# Mutating a minibinder against dTDP-4-dehydrorhamnose reductase

This site on dTDP-4-dehydrorhamnose reductase posed a mixed chemical problem. Acidic side chains, nonpolar patches and exposed backbone all lay within reach, so a binder had to cover greasy surface without stranding polar groups. The starting minibinder had 87 residues, forming two helices and an acidic tail.

Target: MKHILVTGANGQLGKTFQEIASQYPGYQFTFTDVDELNITDADAVNQYLGAQTFDACINCAAYTAVDKAEADEDNAFLLNFQAPLFLAEACSNQGTQYIHISTDYVFDGKACVPYTEEDDASPSTIYGSSKMRGEAAALSANPSTVVIRTSWLYSKYGVNFVSRMQELMAEKESLSIVFDQVGTPTYALDLAKAILSMLDFKYEKLDEIGGIYHYSNEGVASWYDFAVAIKSLSGSQCKLEPITSEAYPTAAERPSYSVLNKGKIKNVFGLEIPYWKDSLQACIGK

Starting binder: MRSRRRYRRRRDRMRLLQLIQLMRMLRAEFRRLIAKAPEDQREEIRERMREVLEELLDRIREAREEYDEDNDAVVIAPDDDDFDDSF

Folding the sequences together gives this model.
Amino acid sequence: MKHILVTGANGQLGKTFQEIASQYPGYQFTFTDVDELNITDADAVNQYLGAQTFDACINCAAYTAVDKAEADEDNAFLLNFQAPLFLAEACSNQGTQYIHISTDYVFDGKACVPYTEEDDASPSTIYGSSKMRGEAAALSANPSTVVIRTSWLYSKYGVNFVSRMQELMAEKESLSIVFDQVGTPTYALDLAKAILSMLDFKYEKLDEIGGIYHYSNEGVASWYDFAVAIKSLSGSQCKLEPITSEAYPTAAERPSYSVLNKGKIKNVFGLEIPYWKDSLQACIGK
Amino acid sequence: MRSRRRYRRRRDRMRLLQLIQLMRMLRAEFRRLIAKAPEDQREEIRERMREVLEELLDRIREAREEYDEDNDAVVIAPDDDDFDDSF
């Protein structure tokens, strides 16, 4: 029986873990969000983790409002840098495996080949900078930390690109979607199952698997291509037109290219990663 | 008809660019002020920065909504703009 702490339980990934928890009878999940555990309060974190023993802590909590972060730097760093530091330290003190979720925004988006974990981080946004600092803080405080960088996360829960596109396609006759931002969608269900599979991986010491890993679904898409697939699966008649990022300035600069290389996580953990269209079908299809 | 839509599109885009540039310039200036300020004044300056930048971001959001209405709705990579995560 493994006891798993999940923070950020009301977000997309946290709700996904809640959905699948009953499929993993070898795991006992404790789900928390800010009302149960404020991870930005170091004393609260130390007291909570000091009073209970966990085999792993999966931190699904993050400040993810990319444009808002440009005007809200202190809160972005509090949740994305300091809170991971507090959790990683507390996990190190009791021998708990810390799983930290990060982002493709740690890269500047100027590459033309998939990013590896060996490529230097060079964020262009406050959000990306805050997440990069959180990765470094967690690994420095707890070298056994597993950092998982993902991209374009979506699910059946909350507001995400898939739910937003379905809503807009029902309301509008036409939409314009950027096609010069290229990456890979990630279905939260696939990511959640991958994390739990990684926790089943046999190792002698927690620090044997510590480090940075990339995870997304397989394939490559622009946001326009992602929208076209959503339209096709939804049966919508909404007309989709591709546009460039230059035509639509944003407070935070979006990366032009954020495709992640998943070779490391597949080789170390033996994972099989679904193609993004198949996962999208599973999410919104019949 | 085309020239009116092209004029409005260019105008609205320039408003967005100007607001974004202003926000970035003010953020840089506030960071300079905080770095040079006596320690006991830094939190007050940070609070003022937060208020000013939040107002600018609201203006950017309003300008973007006008741009979307004038251009038949534009969808930008939204991977967290409207998402509130728990704190």
């Amino acid at each position: 029986m493994k006891h798993i702490l999940v923070t950020g339980a009301n977000g997309q990934l946290g709700k996904t873990f809640q959905e699948i928890a009953s499929q993993y009878p070898g795991y006992q999940f404790t789900f928390t969000d800010v009302d149960e555990l404020n991870i930005t309060d170091a004393d609260a974190v130390n007291q909570y983790l000091g009073a209970q023993t966990f085999d792993a802590c999966i931190n699904c909590a993050a400040y993810t409002a990319v444009d808002k972060a440009e005007a809200d730097e202190d809160n972005a760093f509090l949740l994305n840098f300091q809170a991971p530091l507090f959790l990683a330290e507390a996990c190190s003190n009791q021998g708990t495996q810390y799983i930290h979720i990060s982002t493709d925004y740690v890269f500047d988006g100027k590459a033309c080949v998939p990013y590896t974990e060996e490529d230097d981080a060079s964020p262009s946004t406050i959000y990306g900078s805050s997440k990069m600092r959180g990765e470094a803080a967690a690994l420095s405080a707890n070298p056994s930390t597993v950092v998982i960088r993902t991209s374009w996360l979506y699910s059946k829960y909350g507001v995400n690109f898939v739910s937003r596109m379905q809503e807009l396609m029902a309301e509008k006759e036409s939409l314009s979607i950027v096609f010069d931002q290229v990456g890979t969608p990630t279905y939260a269900l696939d990511l959640a199952k991958a994390i739990l599979s990684m926790l089943d991986f046999k190792y002698e010491k927690l620090d044997e698997i510590g480090g940075i890993y990339h995870y997304s679904n397989e394939g490559v898409a622009s946001w326009y291509d992602f929208a076209v697939a959503i339209k096709s699966l939804s049966g919508s008649q909404c007309k989709l037109e591709p546009i460039t990022s230059e035509a639509y300035p944003t407070a935070a600069e979006r990366p032009s290219y954020s495709v992640l290389n998943k070779g490391k996580i597949k080789n170390v953990f033996g994972l099989e990663i679904p193609y993004w269209k198949d996962s999208l079908q599973a999410c919104i299809g019949k | 008809m085309r020239s009116r839509r092209r004029y409005r599109r260019r105008r609205d885009r320039m408003r967005l660019l100007q607001l974004i540039q202003l926000m970035r310039m003010l953020r840089a200036e506030f960071r300079r002020l905080i770095a040079k300020a006596p320690e006991d004044q830094r939190e007050e300056i940070r609070e003022r920065m937060r208020e000013v930048l939040e107002e600018l971001l609201d203006r950017i959001r309003e300008a973007r909504e006008e741009y979307d209405e004038d251009n038949d709705a534009v969808v930008i990579a939204p991977d967290d703009d409207d998402f509130d995560d728990s704190f």

All structures and outcomes here were computed, and none was measured. Every mutation was made in the binder, and each trial was built on and compared with the running best.

## Trial 1: p.Arg50Glu, p.Glu54Asn, p.Leu57Asn

Predicted affinity fell with these mutations, and they were dropped. Binder Arg50 had formed a salt bridge with target Asp74, whereas glutamate put like charges together. Binder Leu57 had rested against target Asp67, Lys68 and Ala71, but asparagine reached only Ala71. Position 54 grazed that alanine either way. Repulsion and lost packing were both plausible causes.

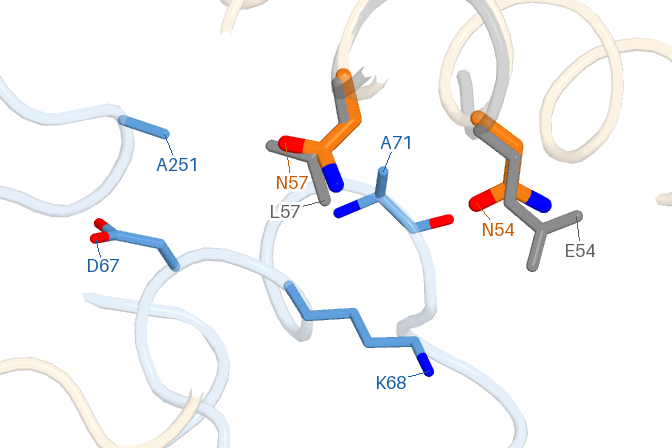
Mutations p.Leu57Asn and p.Glu54Asn near target Asp67, Lys68 and Ala71, with old side chains gray, new ones orange and target residues blue. Throughout, dashed lines are the polar contacts of just the one model drawn; some don't hold up in repeat predictions, and the text doesn't count them.

## Trial 2: p.Asp72Gly, p.Ala77Glu

This pair was predicted to stabilize the complex and was carried forward. Binder Glu77 kept alanine's packing against target Trp223 and traded a backbone hydrogen bond to Arg254 for a hydrogen bond to Tyr105. Gly72 gave up only glancing contacts, while binder Val75 gained target Leu168 and Leu175. The tail may have settled better, though neither mutation was tested alone.

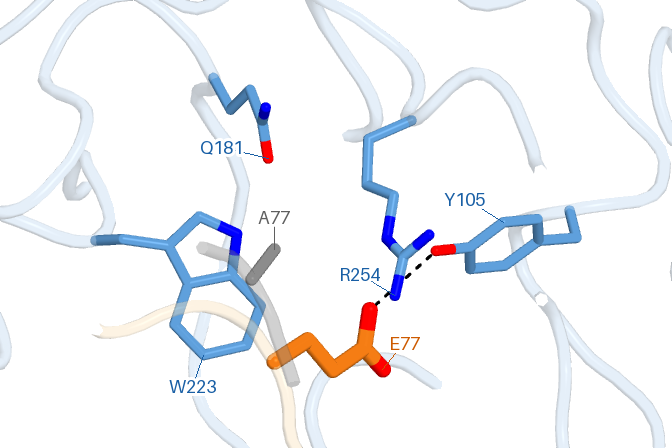
Mutation p.Ala77Glu with target Tyr105, Trp223 and Arg254.

## Trial 3: p.Pro78Val, p.Asp85Tyr

The combination was predicted to be neutral, leaving the running best unchanged. Like proline, binder Val78 touched target Val159 and Asn160, but it exchanged Phe161 for Arg164. Binder Tyr85 removed a like-charge pairing with target Asp33, reached Leu79 and kept the backbone hydrogen bond to Ala62. These apparent gains brought no net benefit.

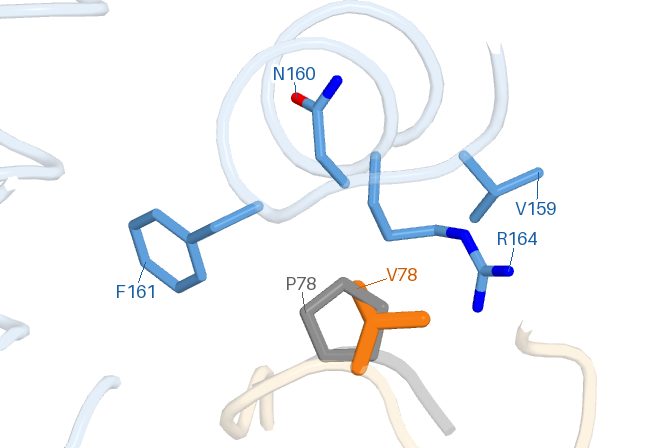
Mutation p.Pro78Val beside target Val159, Asn160, Phe161 and Arg164.

## Trial 4: p.Arg64Leu, p.Asp81Glu

Predicted affinity held about level, and neither mutation was kept. Binder Leu64 lay against target Tyr248 as arginine had, suggesting that this contact needed no charge. Binder position 81 had no stable partner with either acid.

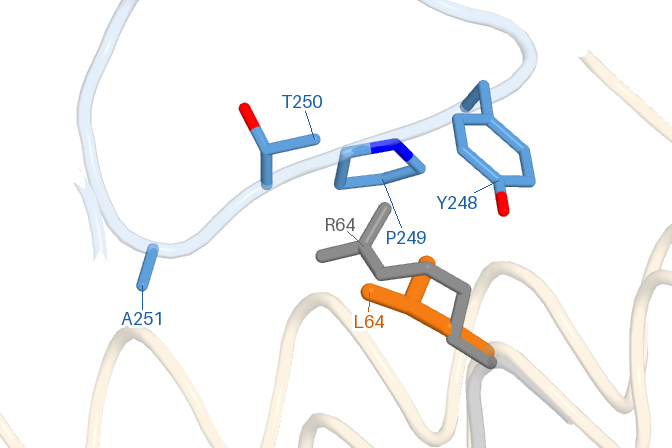
Mutation p.Arg64Leu near target Tyr248 and Pro249.

## Trial 5: p.Glu77Lys, p.Phe87Val

This variant was predicted to bind far more weakly and was discarded. Binder Phe87 had nestled among target Ala62, Thr64, Ile101, Ser102, Lys131 and Leu153, with backbone hydrogen bonds to Gln12, Leu13 and Cys60. In the shifted pose, valine merely brushed other residues. Binder Lys77 lost target Tyr105 and Trp223 and brought positive charge near Arg254. Either the vacated pocket or the charge reversal could have been costly.

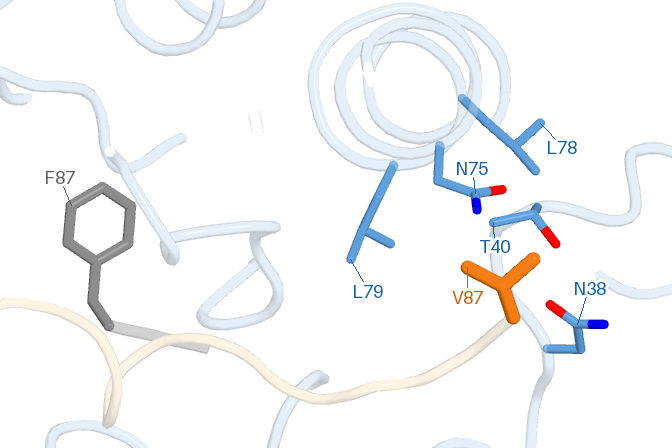
Mutation p.Phe87Val near target Asn38, Thr40 and Leu79, with the old binder laid onto the new pose.

## Trial 6: p.Ile20Asp, p.Asp68Met

These mutations were predicted to be severely damaging and were rejected. Binder Ile20 had covered target Pro249, Thr250 and Ala251, and binder Asp68 had hydrogen-bonded to target Tyr248. The mutant could not be placed reliably, so its contacts were unknown. A carboxylate on a largely nonpolar patch probably carried a desolvation cost, and methionine was a poor substitute as a hydrogen-bond acceptor.

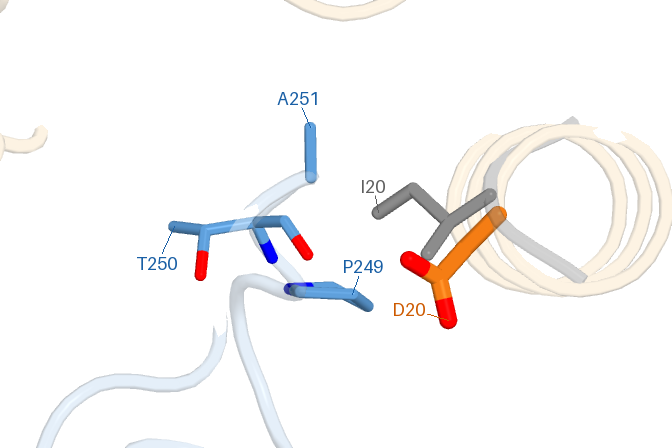
Mutation p.Ile20Asp with target Pro249, Thr250 and Ala251.

## Trial 7: p.Arg24Lys, p.Arg64Gln, p.Ala73Val

Predicted affinity rose, and all three mutations entered the running best. Binder Val73 retained the backbone hydrogen bond to target Ser176, and its extra methyl groups added packing against Lys172 and Leu175. Binder Gln64 stayed on target Tyr248 while gaining a hydrogen bond to the Pro249 backbone. Together, these gains apparently outweighed the bond to target Ala251 lost with binder Arg24.

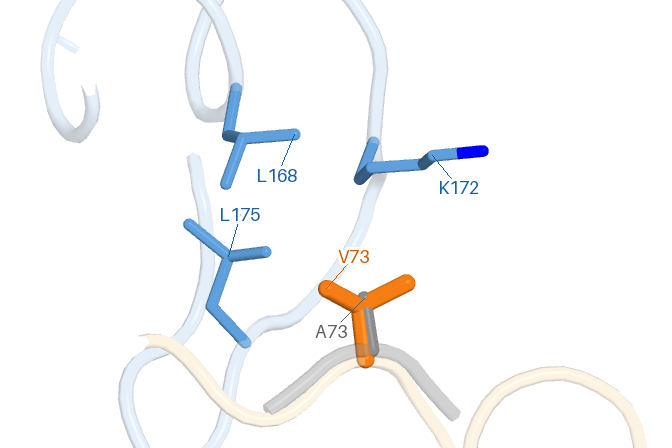
Mutation p.Ala73Val beside target Leu168, Lys172 and Leu175.

## Trial 8: p.Val73Ile, p.Ile76Pro

The pair was predicted to destabilize the complex greatly and was dropped. Binder residue 73 left target Lys172 and Leu175 for Ile243 and Tyr248, while binder residue 76 moved from target Tyr248 to Trp223. Binder Gly72 took over backbone pairing with target Ser176. The tail seemed to have slipped register, perhaps through added bulk or proline's restricted backbone.

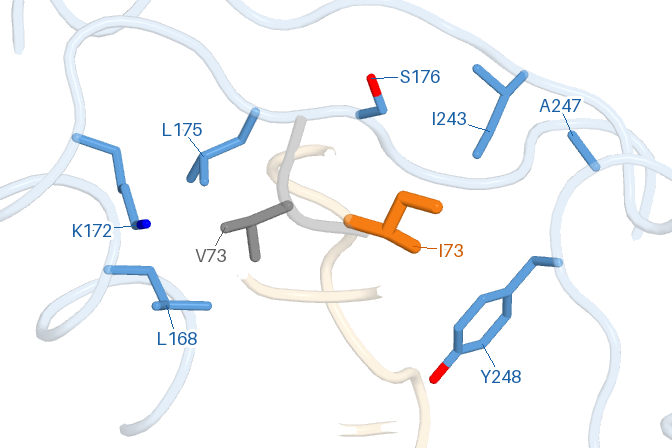
Mutation p.Val73Ile with target Lys172, Leu175, Ile243 and Tyr248.

## Trial 9: p.Arg13Asn, p.Arg27Asn, p.Val75Tyr

Predicted affinity fell sharply, so the running best stood. Binder Val75 had fitted among target Phe161, Met165, Leu168, Leu175 and Ile177, where tyrosine may have been too large. Binder Arg27 had formed a salt bridge with target Glu70, and binder Arg13 had lain against target Ala247 and Pro249. No trustworthy arrangement emerged for the mutant, leaving the cause unresolved.

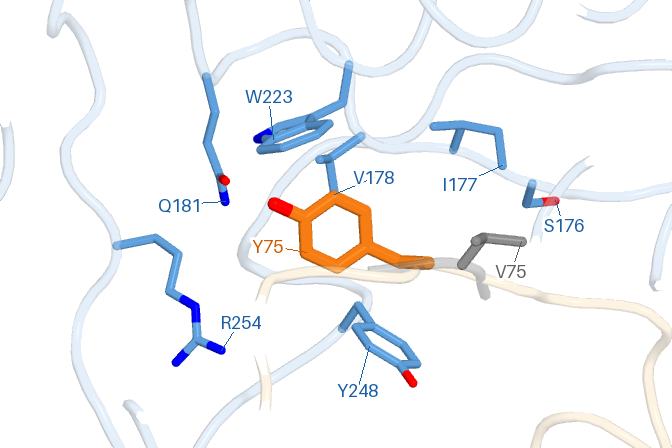
Mutation p.Val75Tyr with target Ser176, Ile177, Trp223 and Tyr248.

## Trial 10: p.Asp85Tyr, p.Ser86Arg

These mutations were predicted to be tolerated, with little change, and were not adopted. Binder Ser86 had only skimmed target Asp33, whereas arginine formed a salt bridge with it and contacted Gly8, Asn10 and Gly11. Binder Tyr85 again reached target Leu79. The richer contacts did not explain the flat result.

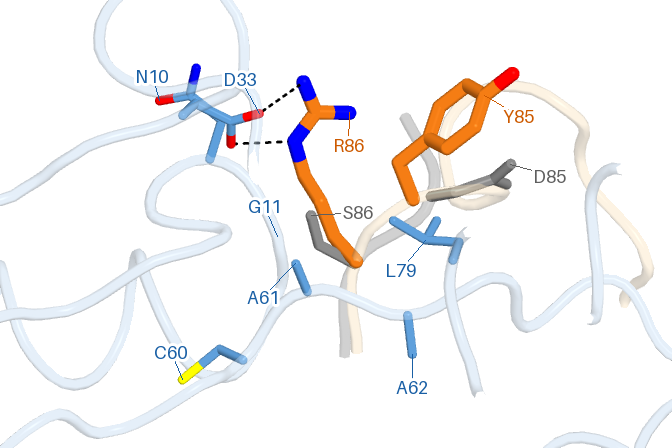
Mutations p.Ser86Arg and p.Asp85Tyr near target Asn10, Asp33, Ala62 and Leu79.

## Trial 11: p.Leu17Trp, p.Asp68Asn

This combination was predicted to be strongly deleterious and was set aside. Binder Leu17 had sat against target Pro249, which tryptophan scarcely reached, while binder Asn68 preserved the hydrogen bond to target Tyr248. The binder shifted, and its Val73 lost target Lys172, Leu175 and Ser176. The bulky indole was a reasonable suspect, but it was not tested separately.

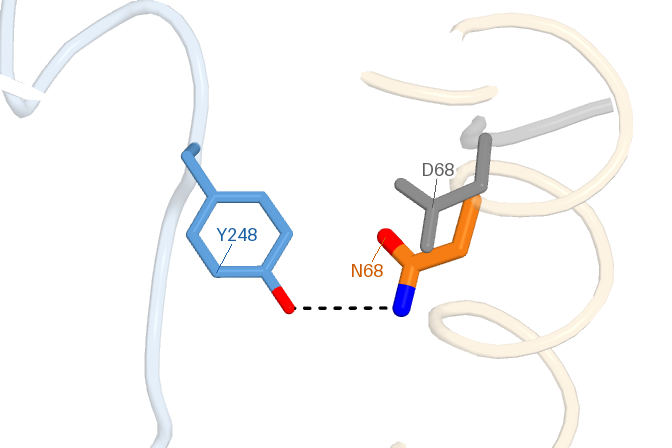
Mutation p.Asp68Asn beside target Tyr248.

## Trial 12: p.Arg31Ser, p.Leu57Lys

Much weaker binding was predicted, and both mutations were discarded. Binder Ser31 lost arginine's salt bridge to target Glu73. Binder Lys57 still touched target Lys68 and Ala71, but lost Asp67 and placed its charge near Lys68. A new salt bridge between binder Glu77 and target Arg254 apparently could not compensate.

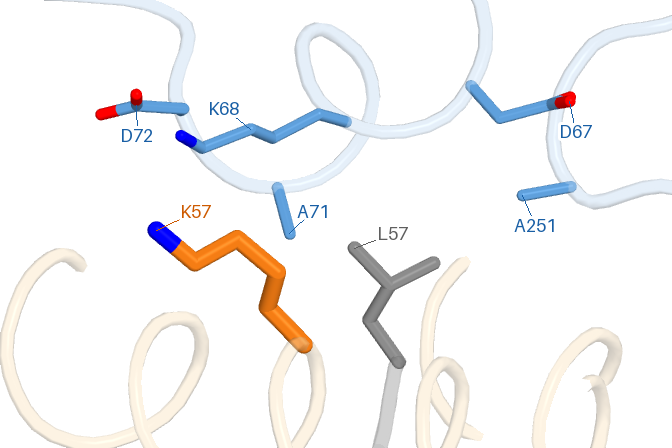
Mutation p.Leu57Lys near target Asp67, Lys68 and Ala71.

## Trial 13: p.Arg27Asn, p.Glu77Leu

Predicted affinity dropped steeply, and the running best was retained. Binder Asn27, shorter than arginine and uncharged, lost the salt bridge and hydrogen bond to target Glu70. Binder Leu77 gave up target Tyr105 and Trp223, and the pose moved. Losing polar anchors on both helix and tail may have allowed that drift.

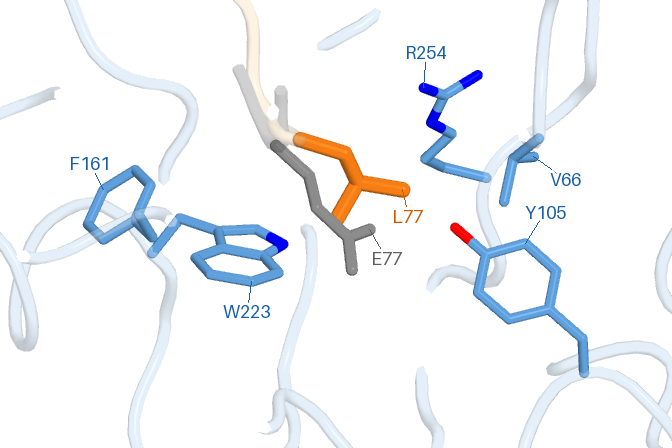
Mutation p.Glu77Leu with target Tyr105, Trp223 and Arg254.

## Trial 14: p.Glu54Leu, p.Asp84Glu

The variant was predicted to bind more tightly and became the running best. Binder Glu54 had sat near the like charge of target Asp72, whereas leucine packed against Lys68 and Ala71. Binder position 84 had no lasting contact before or after. Exchanging repulsion for nonpolar packing offered a plausible explanation, although the two mutations were not separated.

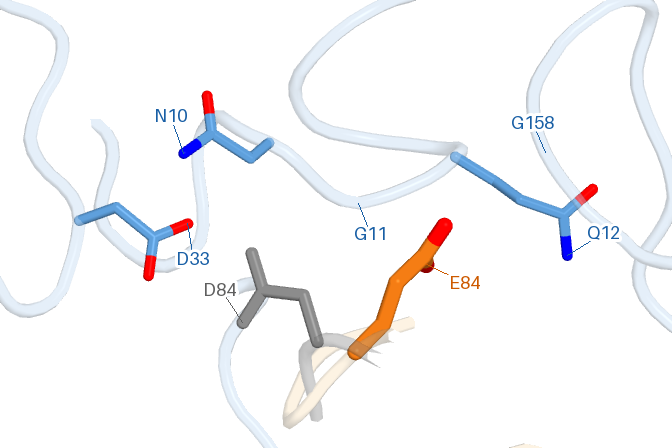
Mutation p.Asp84Glu with target Asn10, Gln12 and Asp33.

## Trial 15: p.Val73Ile, p.Ser86His

This pair was predicted to be highly damaging and was rejected. Binder Ile73 lost valine's hold on target Lys172 and Leu175 and only grazed Ser176, while binder Val75 lost target Leu168 and Ile177. Binder residue 86 moved from target Gly8 to Leu79. Both Ile73 variants thus fared badly, suggesting a size limit, though each carried another mutation.

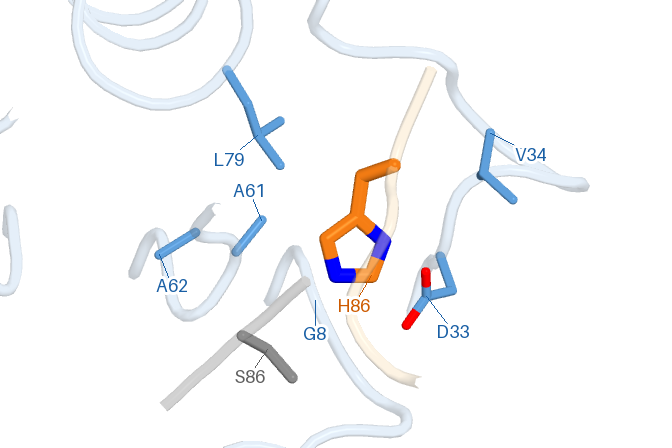
Mutation p.Ser86His near target Gly8, Asp33 and Leu79, with the old binder laid onto the new pose.

## The resulting design

The overall best came from trial 14 and was predicted to bind far more tightly than the start. It carried p.Arg24Lys, p.Glu54Leu, p.Arg64Gln, p.Asp72Gly, p.Ala73Val, p.Ala77Glu and p.Asp84Glu.

Final binder: MRSRRRYRRRRDRMRLLQLIQLMKMLRAEFRRLIAKAPEDQREEIRERMREVLLELLDRIREAQEEYDEDNGVVVIEPDDDDFEDSF

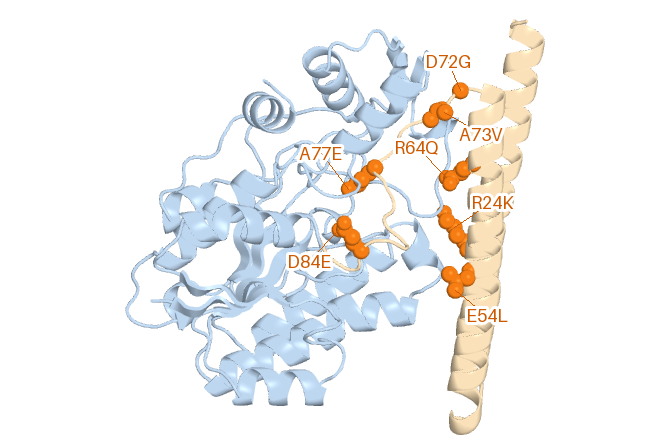
The whole final complex, with the target pale blue, the binder pale orange and side chains that differ from the start as orange spheres.

## What this target wants from a binder

On the binder's helices, the predictions favored aliphatic residues at 17 and 20 over target Pro249, and leucines at 54 and 57 against target Lys68 and Ala71. Around these, they favored arginines at 27, 31 and 50 facing the target's acids, and hydrogen-bonding residues at 64 and 68 beside target Tyr248.

In the tail, they favored valines at 73 and 75 with backbone pairing to target Ser176, glutamate at 77 by target Trp223, and phenylalanine filling the pocket at 87. Binder positions 78, 81, 84 and 85 accepted the substitutions tried.

Since mutations always came in groups, the warnings remain inferences. The predictions argued against charge at binder positions 20 and 57, extra bulk at 17, 73 and 75, proline at 76, a small residue at 87, and removal of Glu77 or the salt-bridging arginines.